Mutational analysis of a minibinder against an Acuticoccus PepSY domain-containing protein

The target was a PepSY domain-containing protein from Acuticoccus.

Target sequence: MKKTLPAALVALAMTTPAALASETPSVAPDVADMPQVLRDIGLQVEGRRNDDDGIVEVWGTLPDGTRVEVHYSQRGVEDIEVRGRHATLPLEIIDNFVTEAAEIYPVLSHITRLTQIDQDDDGEVEMEGWTVDGRKVKAEFDRSGRLLDFERN

Starting binder sequence: MTIEQLKAALKLIGKIYDLIEFAKEKGKDEIVKRLEELANRAIRKVENGEIDDEVLEEIKEELVQLFLEVIQ

Co-folded model of the target and the binder:
């Protein structure tokens, strides 16, 4: 008894190869659209990639040598995150994301390694990191630096 | 009380118990007592169906204040 396979499907869709971002720059990345806060913290851009929906990913190095990845859009900075297992964001960059940081610093004393800052459309800022005993901590602040919420996992 | 409000209340209760653990680690016995009272109030409001958005915000604000006191 013979089994007959169905006819092969014919795909007529034209596929355009995705352009790959260069990870080793031979030309300085085009960052003319980069938000001012990234210039203000001194980010030295080492590469750039377009993500979905108008989001741009850049990676590079802060003046203290910290390697970071940043996502931004026309709205501004979406997030900044350290690269590296033991890397920590320098705390002084926080002043670029809120109008007042004095109430933030006591909260951050519980985040041994600040690893990520996210910012939303309303200017609310989420800061993430890890405690020495390995718990994930997230703290959410308004634009004026007032604590709105926290999670300690 | 909606299902979404119930979920939010249960999440806040979980956060209260996590902060109780942290406050005990810090030796903040007075704050532990206040957190236990907050947890009991939140649980009673869930049991009685008394959760709305205003109650949720009041619980969250008190929880945030107590967290700030723990880290002092």
């Amino acid at each position: 008894m013979k089994k007959t396979l169905p006819a092969a499907l014919v795909a007529l869709a034209m596929t355009t190869p995705a352009a790959l971002a260069s990870e080793t720059p031979s030309v300085a990345p085009d960052v003319a659209d980069m938000p001012q806060v990234l210039r203000d913290i001194g980010l030295q851009v080492e590469g750039r990639r377009n993500d979905d929906d108008g989001i741009v990913e850049v990676w590079g190095t802060l003046p203290d040598g910290t390697r970071v990845e940043v996502h931004y859009s026309q709205r501004g900075v979406e997030d900044i995150e350290v690269r590296g297992r033991h890397a920590t964001l320098p705390l002084e960059i926080i002043d670029n994301f809120v109008t007042e940081a004095a109430e933030i610093y006591p909260v951050l004393s519980h985040i041994t390694r600040l690893t990520q800052i996210d910012q939303d459309d309303d200017g609310e800022v989420e800061m993430e990191g890890w405690t020495v005993d390995g718990r994930k901590v997230k703290a959410e602040f308004d634009r004026s630096g007032r604590l709105l919420d926290f999670e300690r996992n | 009380m909606t299902i979404e409000q119930l979920k939010a209340a249960l999440k806040l209760i979980g956060k209260i118990y996590d902060l109780i653990e942290f406050a005990k680690e810090k030796g903040k016995d007075e704050i532990v007592k206040r957190l236990e009272e907050l947890a009991n109030r939140a649980i009673r409001k869930v049991e009685n169906g008394e959760i709305d958005d205003e109650v949720l915000e009041e619980i969250k604000e008190e929880l945030v204040q107590l967290f700030l006191e723990v880290i002092q």

All structures and binding changes described here were predicted by computation, not observed experimentally.

The first variant carried L68F in helix 3 of the binder. The starting design, which served as the initial reference, had no reliable placement on the target, so L68 had no assignable contacts. With this mutation, predicted binding was impaired. The variant could not be placed either, leaving the decline unexplained.

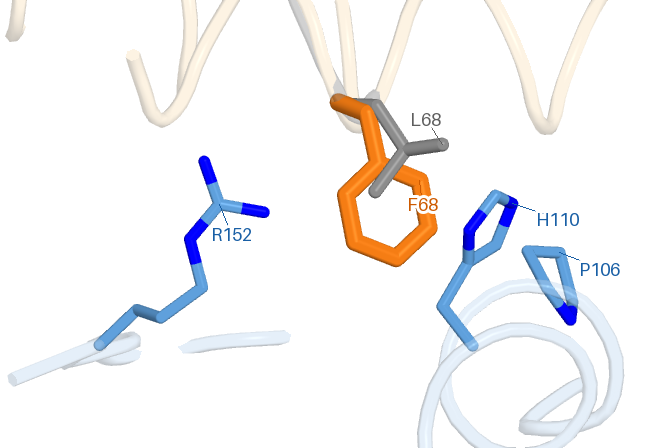
L68F near target P106, H110 and R152, with the old binder laid onto the new pose (old side chain gray, new orange, target residues blue). Each close-up shows one of several predicted models, with close polar atoms joined by dashes; the text counts only contacts that most of the models share.

Q65R changed another helix 3 residue with no assignable contacts. The variant was predicted to bind far more strongly and became the reference. R65 formed a salt bridge with target E103 and a hydrogen bond to the backbone of target L147, despite the like charge of target R146 nearby. Its long, cationic side chain probably anchored the helix in a defined position.

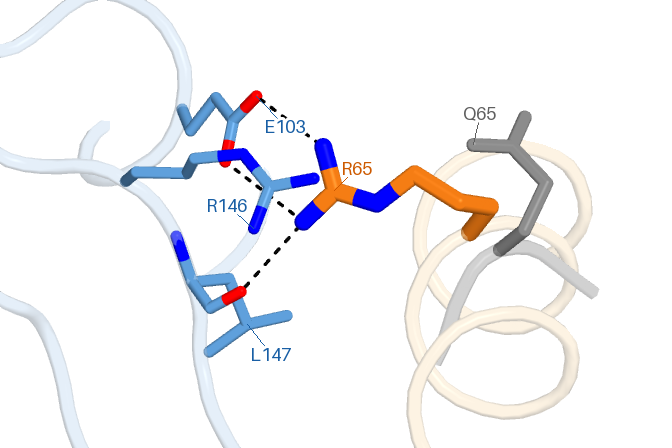
Q65R with target E103, R146 and L147.

D18E lengthened a helix 1 residue that formed salt bridges with target R135 and R152. The prediction was far worse, and no dependable binding mode remained. Because the charge was preserved, the result suggested that the reach of the carboxylate mattered.

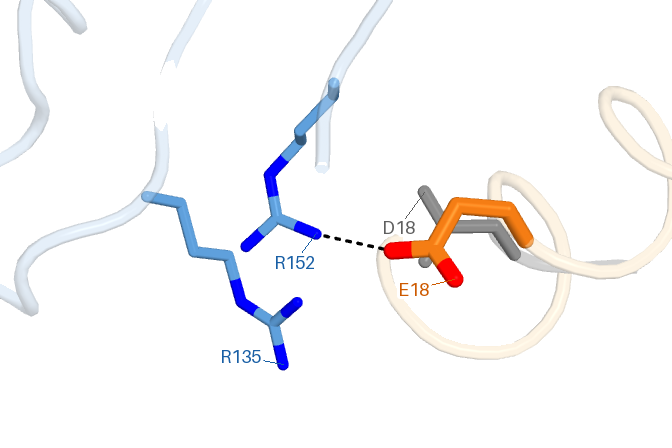
D18E with target R135 and R152.

I3E, F22L, N40D and D52T were introduced together. F22 in helix 1 lay against target H110 and R152, whereas I3 (helix 1), N40 (helix 2) and D52 (a loop) made no persistent target contact. Carrying these mutations, the binder was improved in predicted binding, and all four entered the reference. L22 rested on H110, and the others remained out of contact. The contacts did not explain the gain, and no single mutation could be credited.

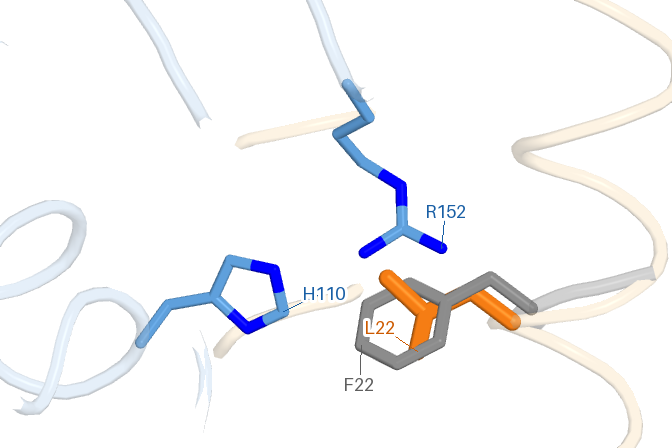
F22L with target H110 and R152.

F67I replaced a helix 3 ring that nestled against target H110, L147 and F150. The variant bound far less strongly than the reference in the model and could not be placed reliably. The smaller, branched isoleucine probably could not cover the same surface.

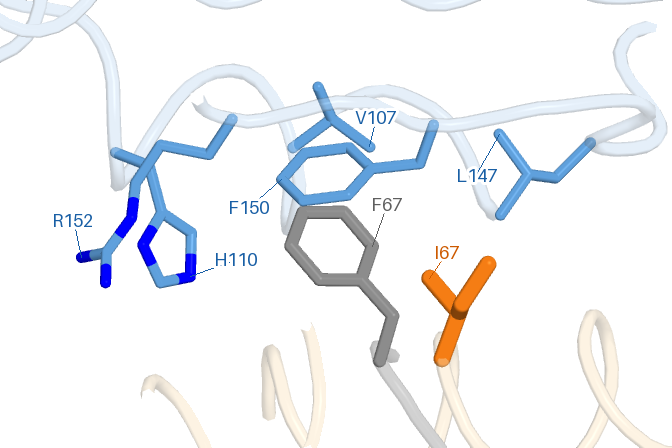
F67I with target V107, H110, L147, F150 and R152.

K11P, L22M, F67E and Q72F were combined. Binder K11 had formed a salt bridge with target E151, L22 had contacted H110, F67 had contacted H110, L147 and F150, and Q72 had grazed P106. The computed outcome was far worse, with no settled binding mode. A proline within helix 1 and a charge at a largely nonpolar contact were both plausible causes, but their effects were not separated.

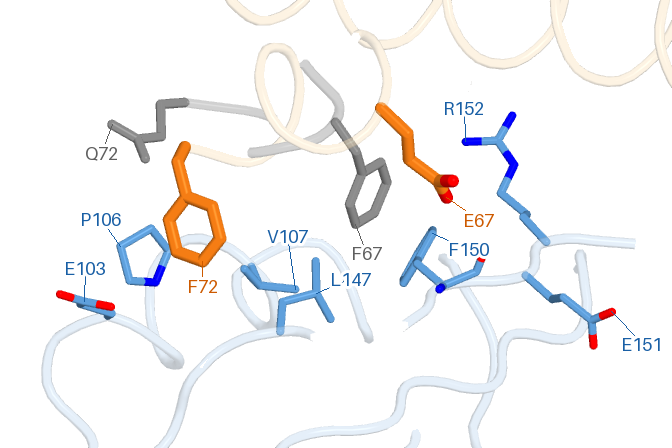
F67E and Q72F with target E103, P106, V107, L147, F150, E151 and R152.

R65W replaced the arginine that engaged target E103 and the L147 backbone. Relative to the reference, predicted binding was severely impaired. W65 found no lasting partner, while binder V64 lost contact with target F150 and binder F67 with target H110. The arginine thus appeared to help seat neighboring residues of helix 3.

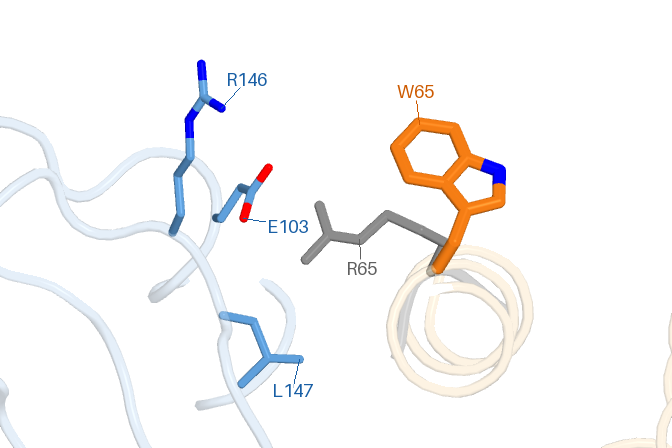
R65W with target E103, R146 and L147.

F67Y added a hydroxyl to the ring that contacted target H110, L147 and F150. The variant was expected to bind much more weakly than the reference. Y67 kept L147 and F150 but lost H110, suggesting that the site accommodated the extra bulk or polarity poorly.

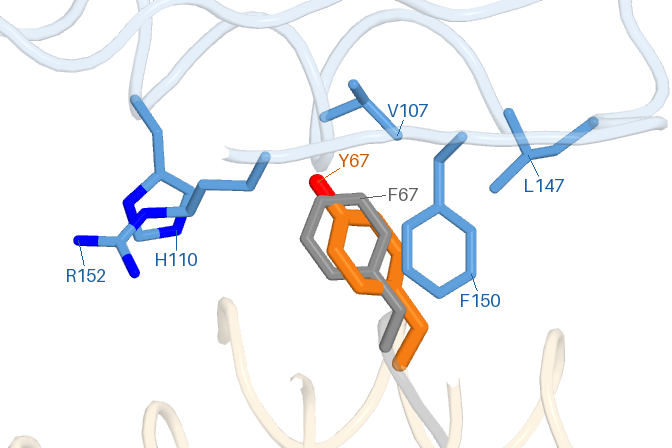
F67Y with target V107, H110, L147, F150 and R152.

D18Q put a longer, neutral amide in place of the aspartate paired with target R135 and R152. The prediction was far worse. Q18 only brushed R152, and the missing salt bridges probably accounted for the loss.

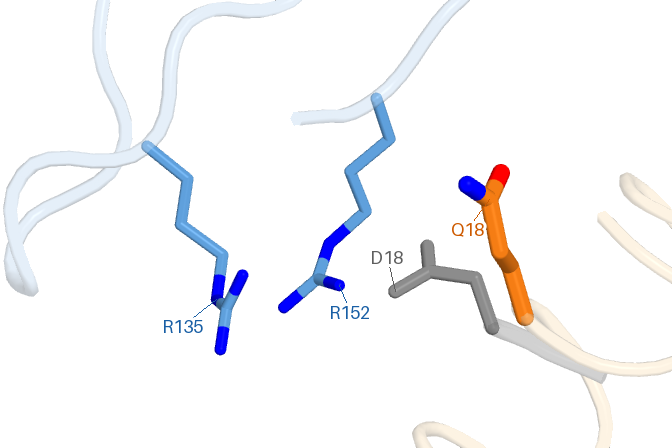
D18Q with target R135 and R152.

D18N neutralized the same partner of target R135 and R152 while nearly preserving its shape. With this mutation, modelled binding was greatly impaired, and the binder had no reliable placement. Together with D18E and D18Q, this implied that the position needed both a negative charge and a short side chain.

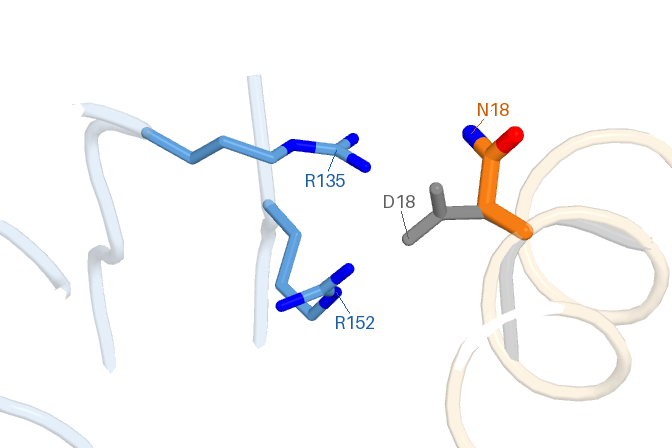
D18N laid onto the earlier design's pose, with target R135 and R152.

R65E reversed the charge of the residue that bonded to target E103 and the L147 backbone. The variant was predicted to bind far less strongly than the reference. E65 made no stable contact, even with target R146. Binder F67 gained target V107 but lost H110, and binder V64 lost target F150. Without its anchor, and possibly repelled by E103, helix 3 appeared to have shifted.

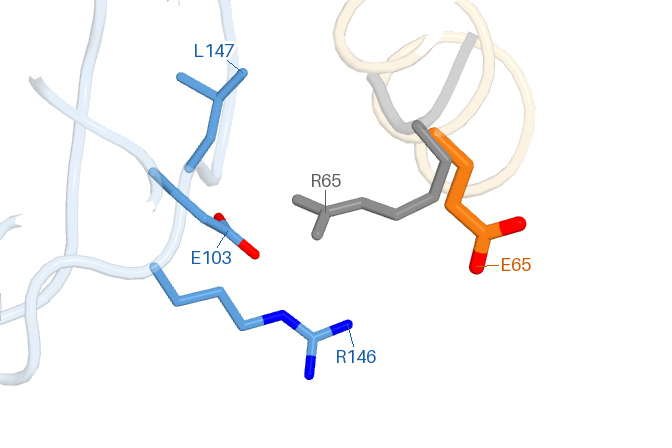
R65E with target E103, R146 and L147.

E3I, E4P, D18N and I31V were made together. Of the replaced residues, only D18 consistently engaged the target, at R135 and R152. The computed result was far worse, with no well-defined complex. D18N had been similarly damaging alone and could have sufficed, although the other mutations, including a proline early in helix 1, may have contributed.

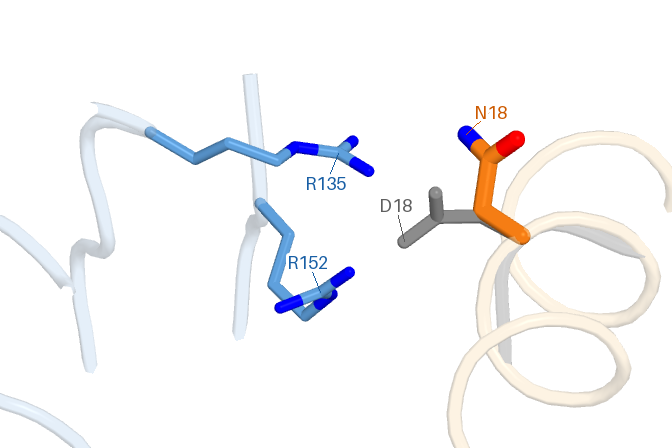
D18N in the combined variant, laid onto the earlier design's pose, with target R135 and R152.

Q72L altered the binder's C-terminal residue, which lightly touched target P106. Carrying it, the binder was essentially unchanged in predicted binding, and the mutation was not retained. L72 packed against P106, but a contact at a probably mobile chain end seemed to add little.

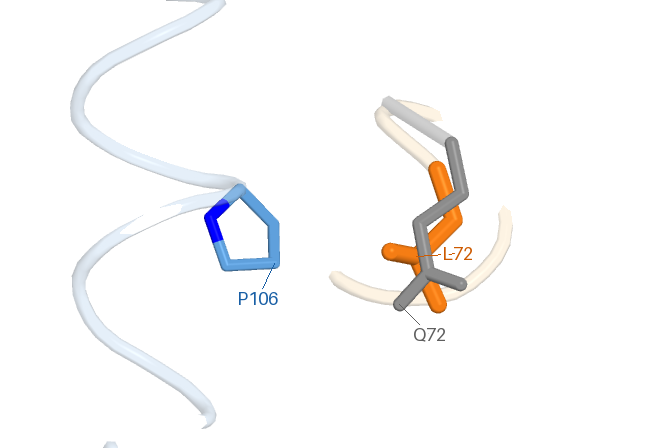
Q72L with target P106.

E3I, L6I, K11R and I31V were combined. Binder K11 had paired with target E151, while the other three had no regular target contact. The variant bound far more weakly than the reference in the model, and its position on the target was uncertain. Arginine may have suited E151 less well, or L6I and I31V may have disturbed the binder's own packing, but no cause was isolated.

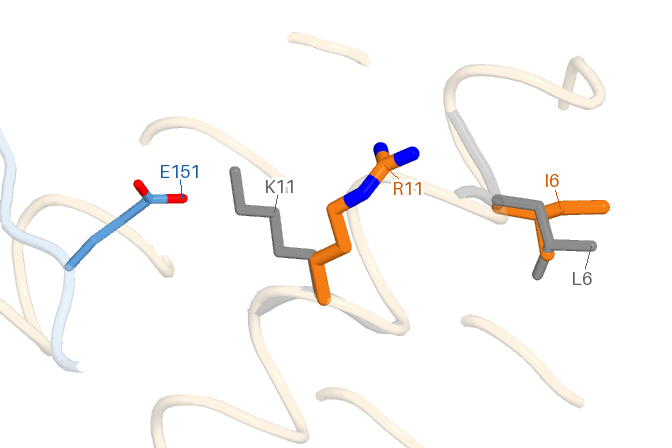
K11R and L6I laid onto the earlier design's pose, with target E151.

L12Q substituted a polar residue for a helix 1 leucine that made no sustained target contact. The prediction was better, and the variant became the reference. Q12 did not engage the target either, so the contacts offered no explanation.

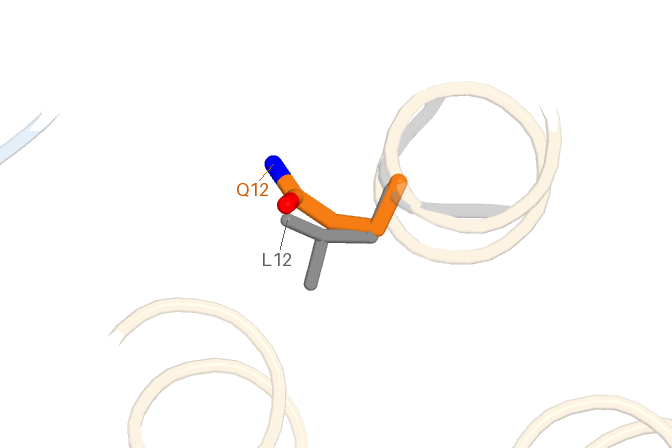
L12Q, with no target residue close enough to be drawn.

R65E was then tested in the Q12 background, where R65 still engaged target E103 and the L147 backbone. Predicted binding was again severely impaired. E65 had no steady partner, and although binder F67 gained target V107, binder K15 and V64 stopped packing against target F150, and binder E61 lost its salt bridge with target R146. The disturbance apparently extended to both contacting helices.

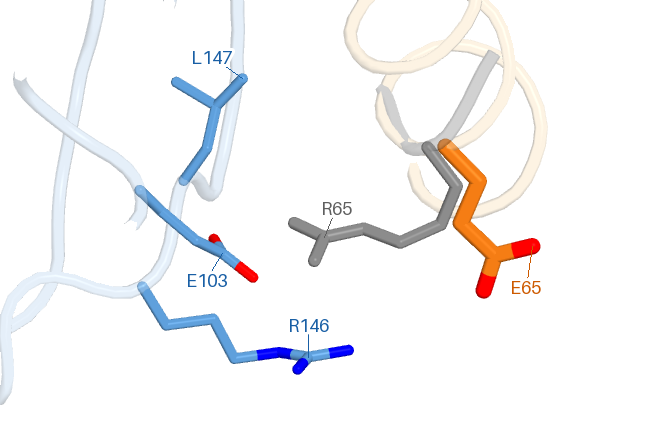
R65E with target E103, R146 and L147.

K15A truncated a helix 1 lysine that formed a salt bridge with target D149, hydrogen-bonded to the backbone of target F150 and lay against that residue. The variant was predicted to bind far less strongly than the reference. A15 kept none of these contacts, presumably because it lacked both the charged tip and the long aliphatic stem.

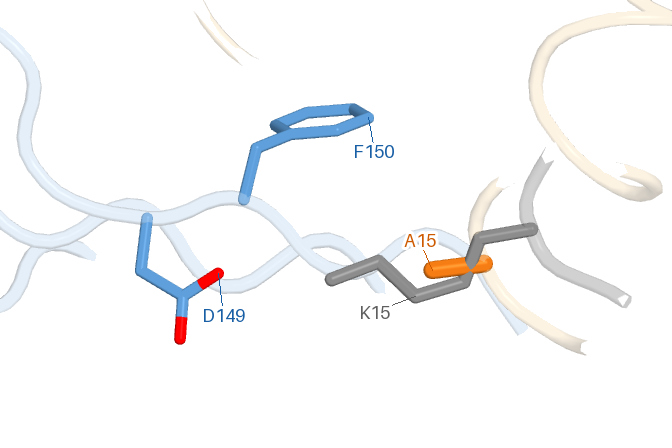
K15A with target D149 and F150.

The best design overall carried I3E, L12Q, F22L, N40D, D52T and Q65R. It was predicted to bind far better than the starting design, with a well-defined interface.

Final binder sequence: MTEEQLKAALKQIGKIYDLIELAKEKGKDEIVKRLEELADRAIRKVENGEITDEVLEEIKEELVRLFLEVIQ

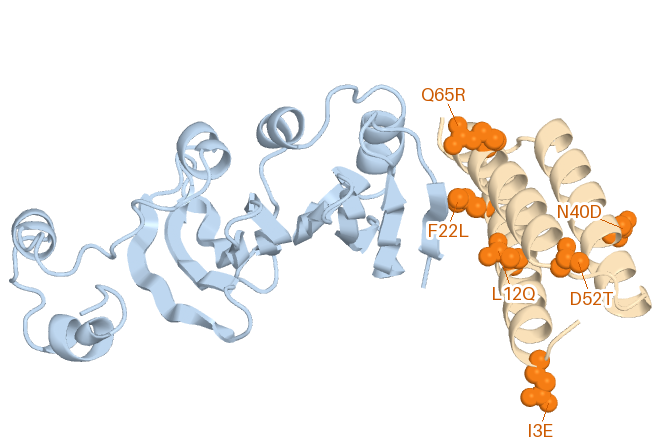
The final complex, with the target pale blue, the binder pale orange and side chains that differ from the start as orange spheres.

Overall, the predictions favored a hydrophobic patch on helix 3 flanked by closely matched charges. The clearest preferences were arginine at binder position 65 for target E103 and the L147 backbone, aspartate at 18 for R135 and R152, lysine at 15 for D149 and F150, and phenylalanine at 67 for H110, L147 and F150. Binder K11 and E61 added salt bridges to target E151 and R146, respectively, although neither was varied alone. Among the remaining packing contacts, binder L22 met target H110 and R152 in the final model, K60 met D149, L63 met F150, V64 met L147, D149 and F150, L68 met E103 and L147, and I71 met P106, V107 and H110.

The predictions disfavored neutralizing or lengthening binder D18, truncating K15, and placing glutamine, tryptophan or glutamate at position 65. Even seemingly mild exchanges in the hydrophobic patch, F67I and F67Y, were costly, and L68F was unfavorable in the starting background. Extra hydrophobic contact at position 72 brought no predicted benefit, whereas L12Q indicated that a position outside the interface could still improve predicted binding.